# Reshaping a minibinder against a NUDIX domain-containing protein

The target is a NUDIX domain-containing protein from Gammaproteobacteria.

Target sequence: MRLLADLIHPSLTDLSGEKLYRQAVRGIVMRDDEILLLYTERYDDFSFPGGGVDEGESLIPALKRELQEETGVLVVGEPKPFGMVSEYQPYWKPQWPIMYQKSYWYQCEVALETTATKMEHYEIANGMRPQWVKLTDAINHNQQVLQAAPATMGLSIHRETHVLKQLAQKLALKHKC

Starting binder sequence: MELEEMIRILEEENDIELIEEIKKELDRAWKESEGNPEARKEVLRLVRAFLDYAEENGIYLPR

In silico complex, binder last:
Amino acid sequence: MRLLADLIHPSLTDLSGEKLYRQAVRGIVMRDDEILLLYTERYDDFSFPGGGVDEGESLIPALKRELQEETGVLVVGEPKPFGMVSEYQPYWKPQWPIMYQKSYWYQCEVALETTATKMEHYEIANGMRPQWVKLTDAINHNQQVLQAAPATMGLSIHRETHVLKQLAQKLALKHKC
Amino acid sequence: MELEEMIRILEEENDIELIEEIKKELDRAWKESEGNPEARKEVLRLVRAFLDYAEENGIYLPR
Repeated sequence: MRLLADLIHPSLTDLSGEKLYRQAVRGIVMRDDEILLLYTERYDDFSFPGGGVDEGESLIPALKRELQEETGVLVVGEPKPFGMVSEYQPYWKPQWPIMYQKSYWYQCEVALETTATKMEHYEIANGMRPQWVKLTDAINHNQQVLQAAPATMGLSIHRETHVLKQLAQKLALKHKC
Repeated sequence: MELEEMIRILEEENDIELIEEIKKELDRAWKESEGNPEARKEVLRLVRAFLDYAEENGIYLPR
């Protein structure tokens, strides 16, 4: 899968430490010029639906599970690889000063019917909800948040906004033909 | 020890050894609160306090 970005948290000056490895999956669900994202009130940002891959779980089962749990959508057919992002973040446990995460994006088609969501307590506490939004509006919104934010903001809004822009750029090239 | 007291100790003493136990107790409390709006509200208050601590102290809690 193509590498879209390699992100290093600014506080990390030495990447040689022990690493906690994680995998995550994210879904790209488009409907005309709208995209299904998660809006999170705590951070005032948009992110792709998805999450961490559980132990013993493969990428596609994890993708389908996360999309259903967070948005209620049901994936149909085969998801198409879009790209991946790698990132290094500081981690709080002494034995793993660094977390190294690979996040994989897939373009997904979904059924018309939806199901009930099954949000985790921290998602609810953060005020997270699924929302259809115009791709350009989500990008502009996240950019405004990034401009107002302190330099110590986590990598997640940077990662998600980078991929939103990559998606918008790819769609614009298709329309030129 | 009670969940609220563990969170207070975490906040006041930065006893990061409590983080894993607090996570387990939040999950348990969430399951026990199912169907009880007042219990749900209380658990969410505690989740928010825990998340505030993690953010203020640079503690990334992956999903």

All structures and effects on binding described here come from computer prediction, and none has been measured in a laboratory.

## The binder's helices and tail

In the binder, E20 forms a salt bridge with target K93, L26 grazes target H121, and L44 rests on target I124 and A125. What does E20->A/L26->F/L44->M do?

Prediction: The calculation strongly disfavors it, so the starting design remains the incumbent, the one to beat. F26 and M44 both lie against target H121, but A20 only brushes target W92. Losing the salt bridge may outweigh the added packing, though the three changes cannot be separated.

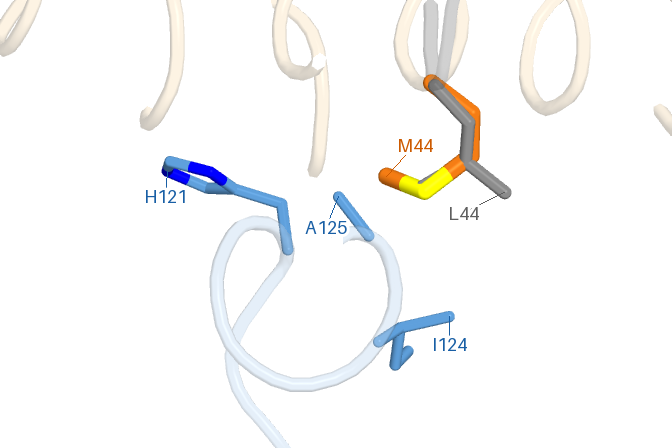
L44->M near target H121, I124 and A125, with the old side chain gray, the new one orange and target residues blue. These views use one predicted model apiece and draw its polar contacts as dashes; some don't hold up in repeat predictions, and the text doesn't count them.

Binder L51 leans on target Y122. How does L51->Y fare?

Prediction: It comes out ahead, and Y51 joins the incumbent. The tyrosine keeps target Y122 and also reaches R42 and N126. A broad ring with a polar tip probably suits this mix of aromatic and polar neighbors better than leucine does.

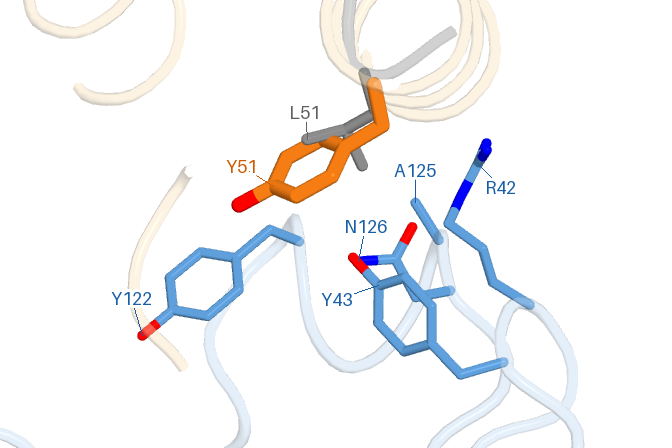
L51->Y among target R42, Y43, Y122, A125 and N126.

Binder E20 now touches target W92 and pairs with K93; binder V47 meets target H121, Y122 and A125; binder Y60 lies on target Q89 and M99 and hydrogen-bonds to S156. What follows from E20->D/V47->S/Y60->H?

Prediction: The modelled interaction gets stronger, and all three changes carry forward. D20 preserves the salt bridge, and S47 hydrogen-bonds to target H121. H60 settles against target Q89, M153 and G154, with backbone-mediated hydrogen bonds to Q89 and T152. These new polar contacts plausibly help, but no single change can take the credit.

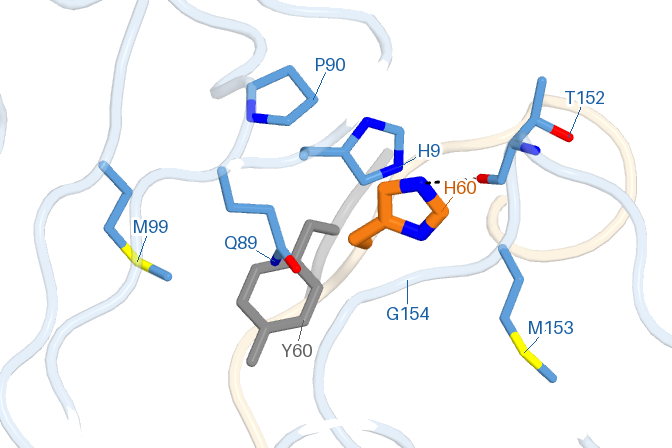
Y60->H with target H9, Q89, P90, M99, T152, M153 and G154.

Binder L3 has no lasting target contact, E17 skims target P94, and L44 presses on target H121, I124 and A125. Where does L3->A/E17->G/L44->V land?

Prediction: This variant is favored and becomes the incumbent. V44 retains target I124 and A125, while A3 and G17 hold no steady contact. Binder V43 now meets target H121, and binder D20 hydrogen-bonds to target Y91. Perhaps the shorter valine lets the helix seat better, although its effect is not isolated.

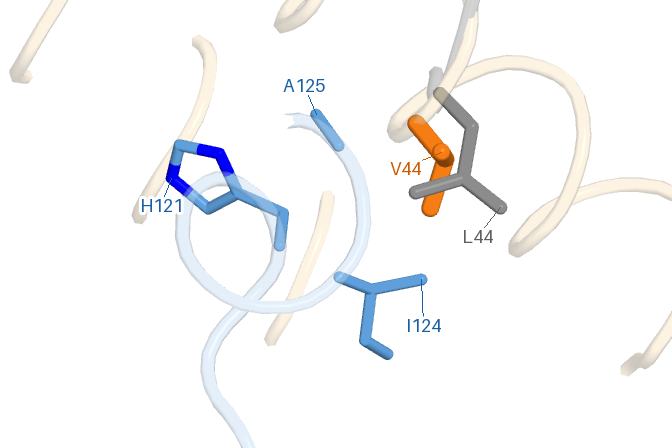
L44->V beside target H121, I124 and A125.

## Around target H121 and W92

Binder D27 hydrogen-bonds to target H121, close to the like-charged E120. Binder V44 touches target I124 and A125, and binder Y51 spans target R42, Y122 and N126. What happens with D27->E/V44->L/Y51->I?

Prediction: The modelled interaction gets weaker. L44 regains target H121, but E27 hardly reaches that histidine and I51 loses target N126. The extra nonpolar contact seems a poor trade for these polar partners.

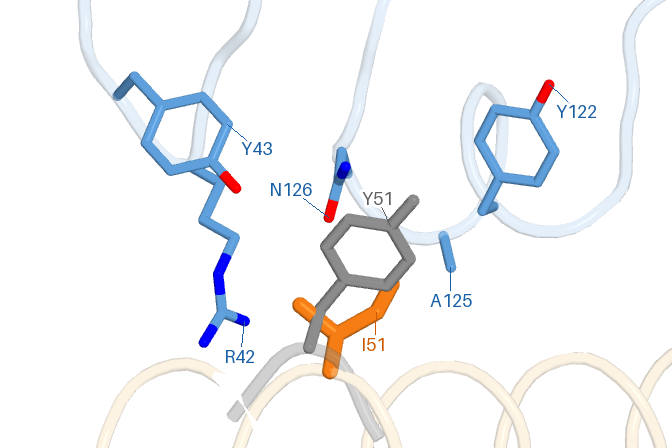
Y51->I among target R42, Y43, Y122, A125 and N126.

Binder D27 and S47 both hydrogen-bond to target H121, while binder H60 nestles against target Q89 and the T152 to G154 loop. How about D27->N/S47->M/H60->T?

Prediction: It falls far behind. N27 keeps its hydrogen bond, M47 swaps the serine's bond for packing across target H121, Y122 and A125, and T60 makes only glancing contacts. Either the bulk at 47 or the missing ring at 60 could be responsible.

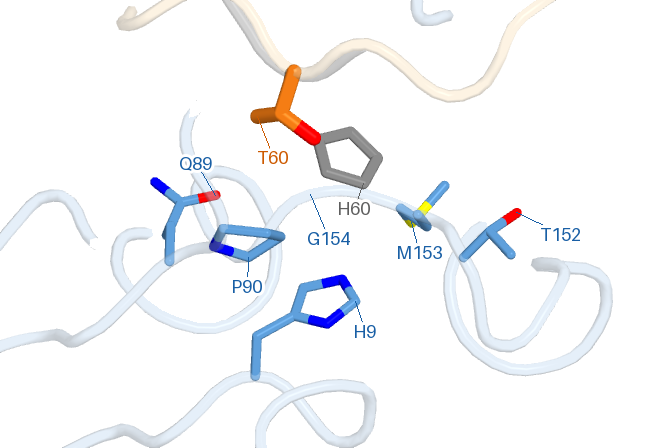
H60->T with target H9, Q89, P90, T152, M153 and G154.

Suppose only binder S47, with its hydrogen bond to target H121, is changed. What does S47->L bring?

Prediction: A much weaker modelled interaction. Leucine touches target H121, Y122 and A125, but its side chain cannot hydrogen-bond, and binder L26 loses contact with that histidine. Touching more residues apparently counts for less here than a small side chain with a well-placed hydroxyl.

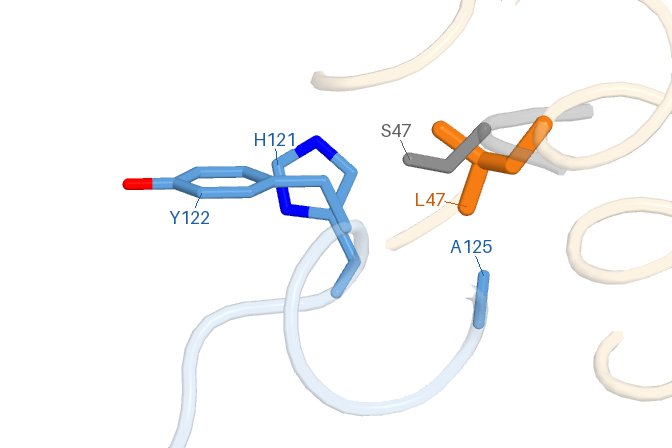
S47->L facing target H121, Y122 and A125.

Binder I16 sits against target W92. Does I16->V shift the balance?

Prediction: The result is about level, and the incumbent keeps I16. Valine still contacts target W92, so the extra carbon looks dispensable. The hydrogen bond from binder D20 to target Y91 disappears, which suggests that it contributes little by itself.

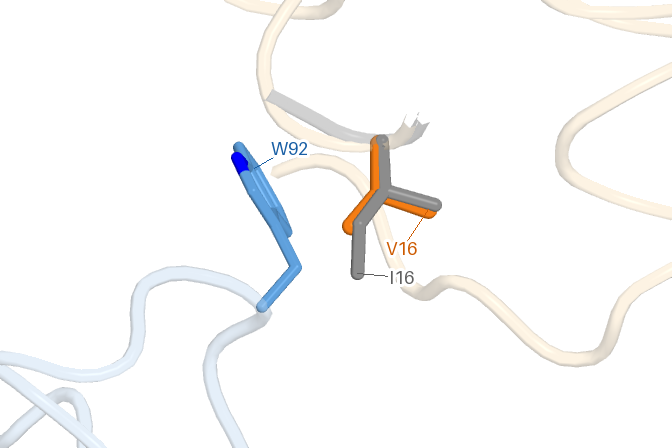
I16->V next to target W92.

## The tail and the face toward target Y122

Binder Y51 covers target R42, Y122 and N126, and binder P62 meets target R22, W92 and M99. The binder's terminal R63 makes backbone hydrogen bonds with target R22, R26 and R159, touches Y43 and S156, and pairs with D45. What comes of Y51->R/P62->V/R63->M?

Prediction: The variant is heavily disfavored, and the binder sits differently on the target. R51 takes up target Y43 and D45, V62 loses steady contact, and M63 merely grazes target Y122 and N126. The tail's network probably helped set the original orientation, though the new arginine may also draw the binder away from it.

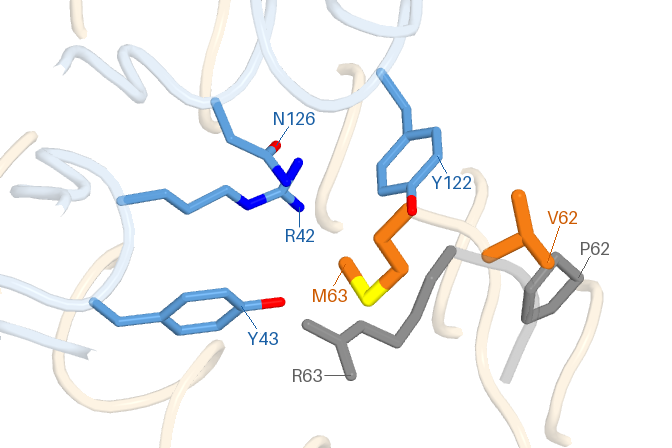
R63->M and P62->V near target R42, Y43, Y122 and N126, with the old binder laid onto the new pose.

Binder S47 offers its hydroxyl to target H121. How does another polar residue compare, in S47->N?

Prediction: It comes out behind. Asparagine hydrogen-bonds to target N126 and touches A125, leaving H121, while binder W30 loses its bond to the target M119 backbone. Polarity alone seems insufficient, since length and shape decide which partner is reached.

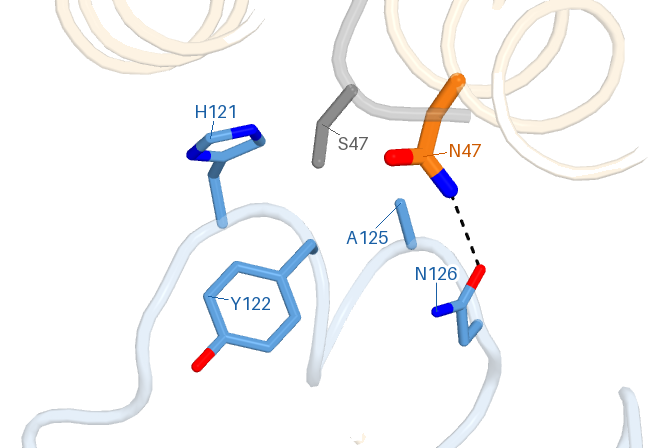
S47->N with target H121, Y122, A125 and N126.

Binder I9 has no regular target partner, I19 rests on target W92, and L26 on target H121. What is the effect of I9->R/I19->V/L26->I?

Prediction: The calculation disfavors it. V19 and I26 keep the same partners and R9 gains none, so the local contacts do not explain the result. Hydrogen bonds from binder D20, W30 and H60 are lost, possibly through a subtle shift in seating.

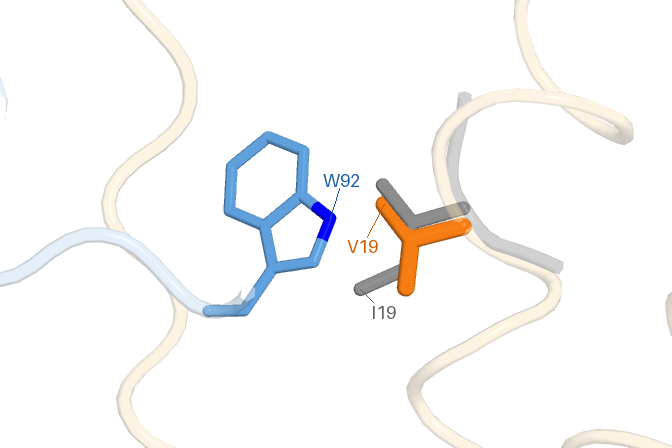
I19->V next to target W92.

Binder E2 makes no stable target contact, D27 bonds to target H121 near E120, and Y51 lies across target R42, Y122 and N126. Which way does E2->D/D27->K/Y51->Q go?

Prediction: The modelled interaction weakens. D2 stays uninvolved, and Q51 keeps target Y122 and hydrogen-bonds to N126 but gives up R42. K27 only skims target E120 and H121. Reversing that charge yields no salt bridge and costs a hydrogen bond, which may be part of the reason.

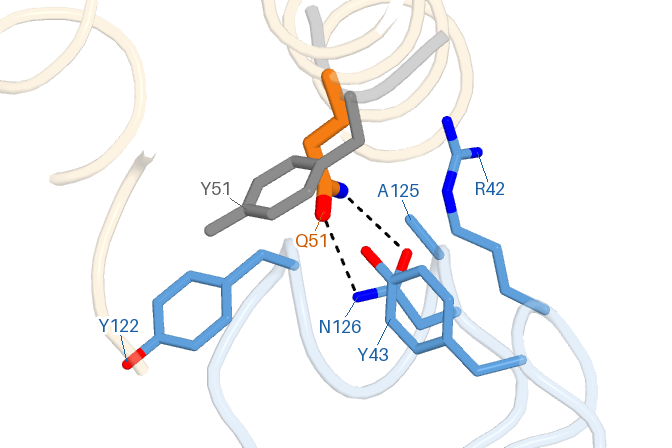
Y51->Q among target R42, Y43, Y122, A125 and N126.

Binder S47 bonds to target H121, Y51 meets target R42, Y122 and N126, and A54 has no consistent partner. What about S47->Y/Y51->Q/A54->L?

Prediction: It trails the incumbent by a wide margin. Y47 spreads over target H121, Y122 and A125 without the hydrogen bond. Q51 retains target R42 and bonds to Y43 but leaves Y122 and N126, and L54 adds no contact. The resemblance to S47->L makes bulk at 47 a likely contributor.

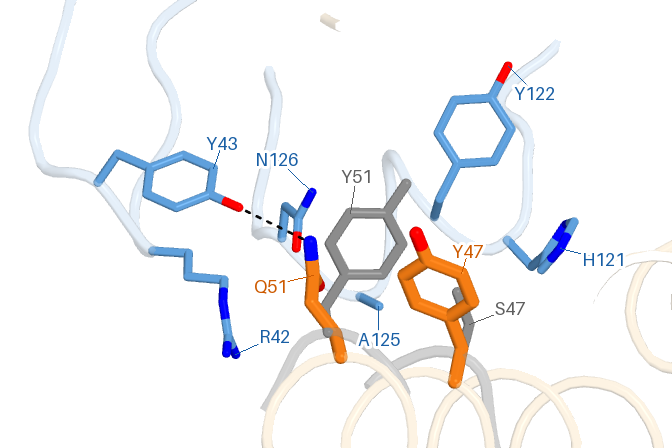
Y51->Q and S47->Y with target R42, Y43, H121, Y122, A125 and N126.

## Target I124 and the strands beside the tail

Binder W30 lies on target E120, H121 and I124 and hydrogen-bonds to the M119 backbone. Binder Y51 contacts target R42, Y122 and N126, and binder P62 contacts target R22, W92 and M99. How does W30->L/Y51->E/P62->F turn out?

Prediction: The modelled interaction gets far weaker. L30 keeps the packing but lacks tryptophan's ring NH for the hydrogen bond. E51 holds only target N126, and F62 moves to target Y122. The cost may well be shared among these sites.

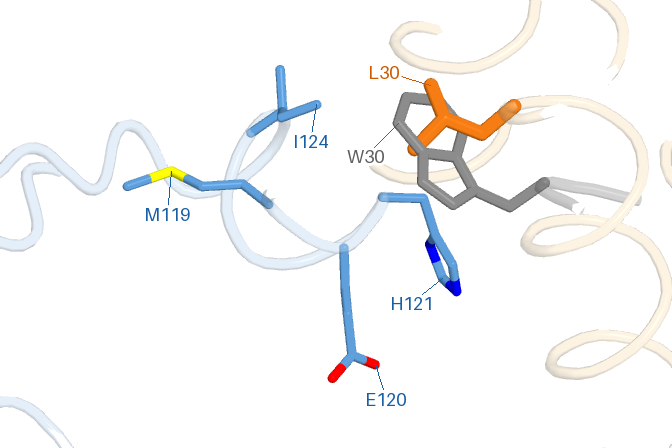
W30->L against target M119, E120, H121 and I124.

Binder V44 fits against target I124 and A125. What if it grows, as in V44->W?

Prediction: Tryptophan is strongly disfavored. It touches the same residues, while binder R48 and R63 lose backbone hydrogen bonds to target R42 and R22, respectively. The large ring probably nudges the whole binder, disturbing distant contacts.

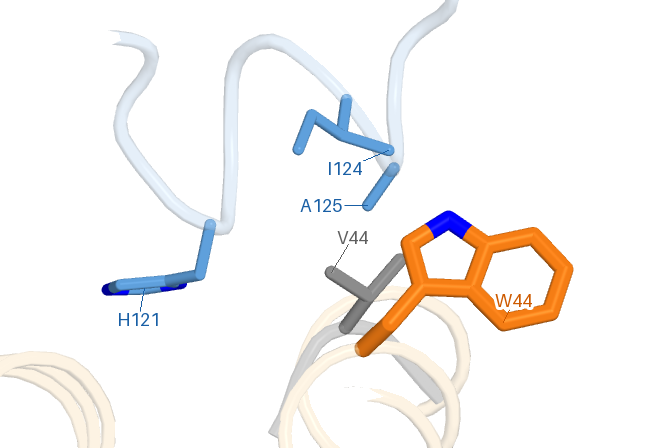
V44->W beside target H121, I124 and A125.

Binder V44 meets target I124 and A125, H60 engages target Q89 and T152 to G154, and P62 rests on target R22, W92 and M99. What does V44->M/H60->L/P62->F give?

Prediction: The variant ends up far behind. M44 keeps only target I124, L60 shifts to target Y91 and W92, and F62 lies against target L20, R22, Y91 and M99. The more hydrophobic tail finds partners, but they may not replace the histidine's fit against the loop.

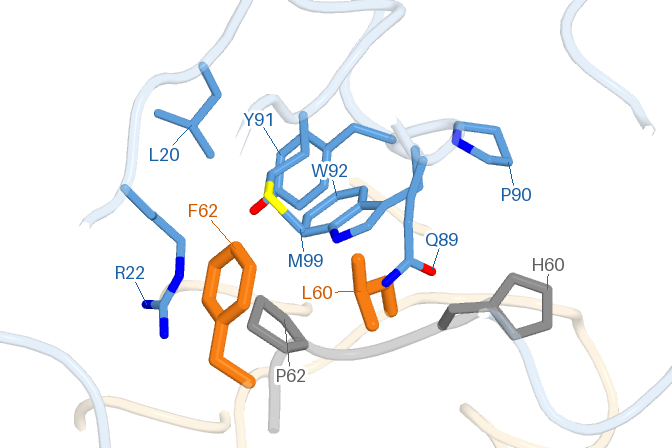
H60->L and P62->F with target L20, R22, Q89, P90, Y91, W92 and M99.

## The binder's third helix, between target H121 and R42

Binder S47 sits hydrogen-bonded against target H121. What results from S47->R?

Prediction: The calculation disfavors it sharply. The binder cannot be placed reliably, so no new contacts can be read. Arginine is plausibly too long for this spot, in line with the other large replacements.

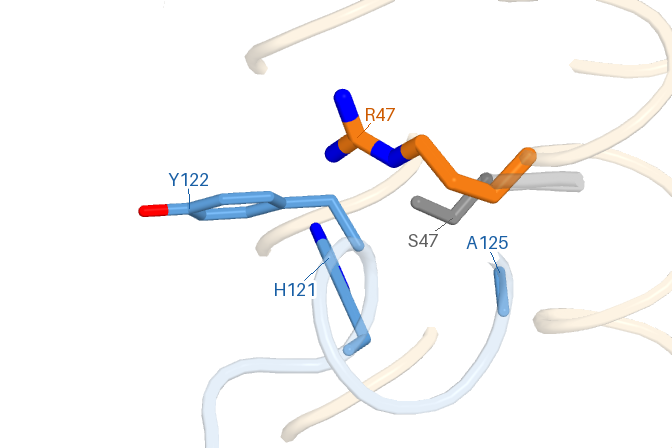
S47->R near target H121, Y122 and A125.

Binder S47 engages target H121, F50 lacks a steady target contact, and Y51 reaches target R42, Y122 and N126. Where does S47->Y/F50->L/Y51->K stand?

Prediction: Far behind the incumbent. The arrangement of the complex is too uncertain for contacts to explain why, although the single changes at 47 cast suspicion on the bulky tyrosine there.

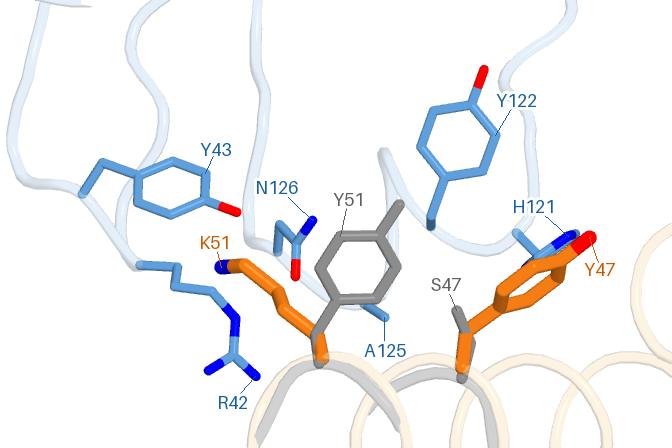
Y51->K and S47->Y, laid onto the earlier design's pose, with target R42, Y43, H121, Y122, A125 and N126.

Binder I19 touches target W92, Y51 covers target R42, Y122 and N126, and E55 forms a salt bridge with target R42. How does I19->V/Y51->E/E55->P compare?

Prediction: The modelled interaction becomes much weaker. V19 keeps its partner, and E51 touches target Y122 and N126 with a backbone hydrogen bond to R42, but P55 loses the salt bridge. Proline also tends to disrupt helices, which could add to the loss of that charge pair and the tyrosine ring.

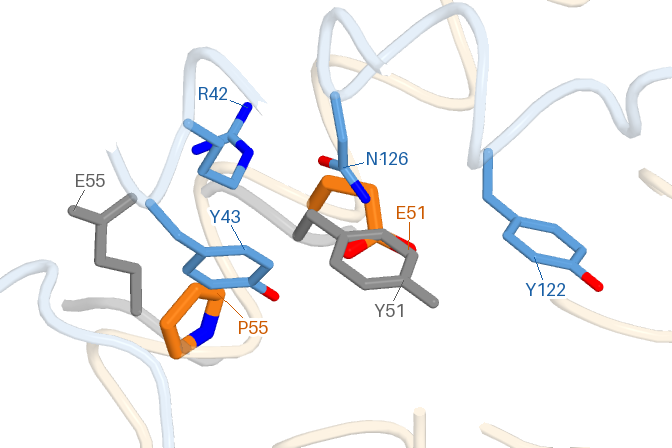
Y51->E and E55->P with target R42, Y43, Y122 and N126.

## The interface as a whole

The best design carries L3->A/E17->G/E20->D/L44->V/V47->S/L51->Y/Y60->H. It comes out far ahead of the start in the prediction, with a confidently modelled interface.

Final binder sequence: MEAEEMIRILEEENDIGLIDEIKKELDRAWKESEGNPEARKEVVRLSRAFYDYAEENGIHLPR

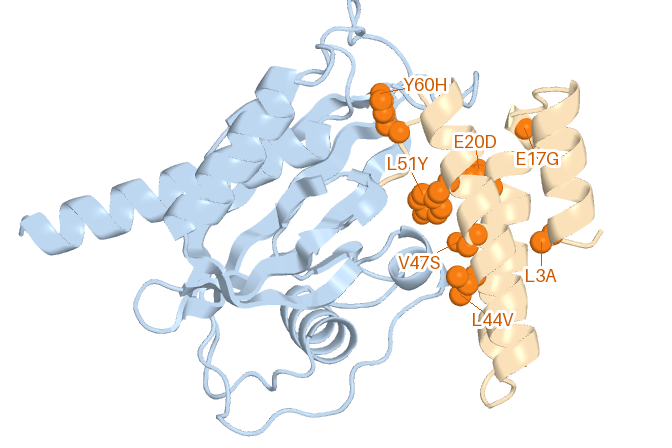
The final complex, with the target pale blue, the binder pale orange and side chains that differ from the start as orange spheres.

Around target H121, the predictions favor a close fit with well-placed hydrogen bonds. Binder position 47 is the clearest case: serine does better than leucine, asparagine and arginine, each tried alone. Nearby, the favored binder uses D27 to bond to the same histidine, W30 to cover it and bond to the target M119 backbone, and a compact V44 against target I124 and A125.

At binder position 51 the predictions prefer tyrosine, which spans target R42, Y122 and N126, while acidic binder D52 and E55 pair with that arginine. Aliphatic side chains at binder 16 and 19 meet target W92, and an acid at binder 20 pairs with target K93. In the binder's tail, the preferred combination is H60 against the target's T152 to G154 loop, followed by P62 and the widely connected R63, though these were changed only alongside other positions.

The calculations argue most directly against enlarging binder position 47 or placing tryptophan at 44. Combined changes also counsel against giving up the ring at 51, the hydrogen bonds at 27 and 30, the salt bridges at 20 and 55, or the tail's polar contacts.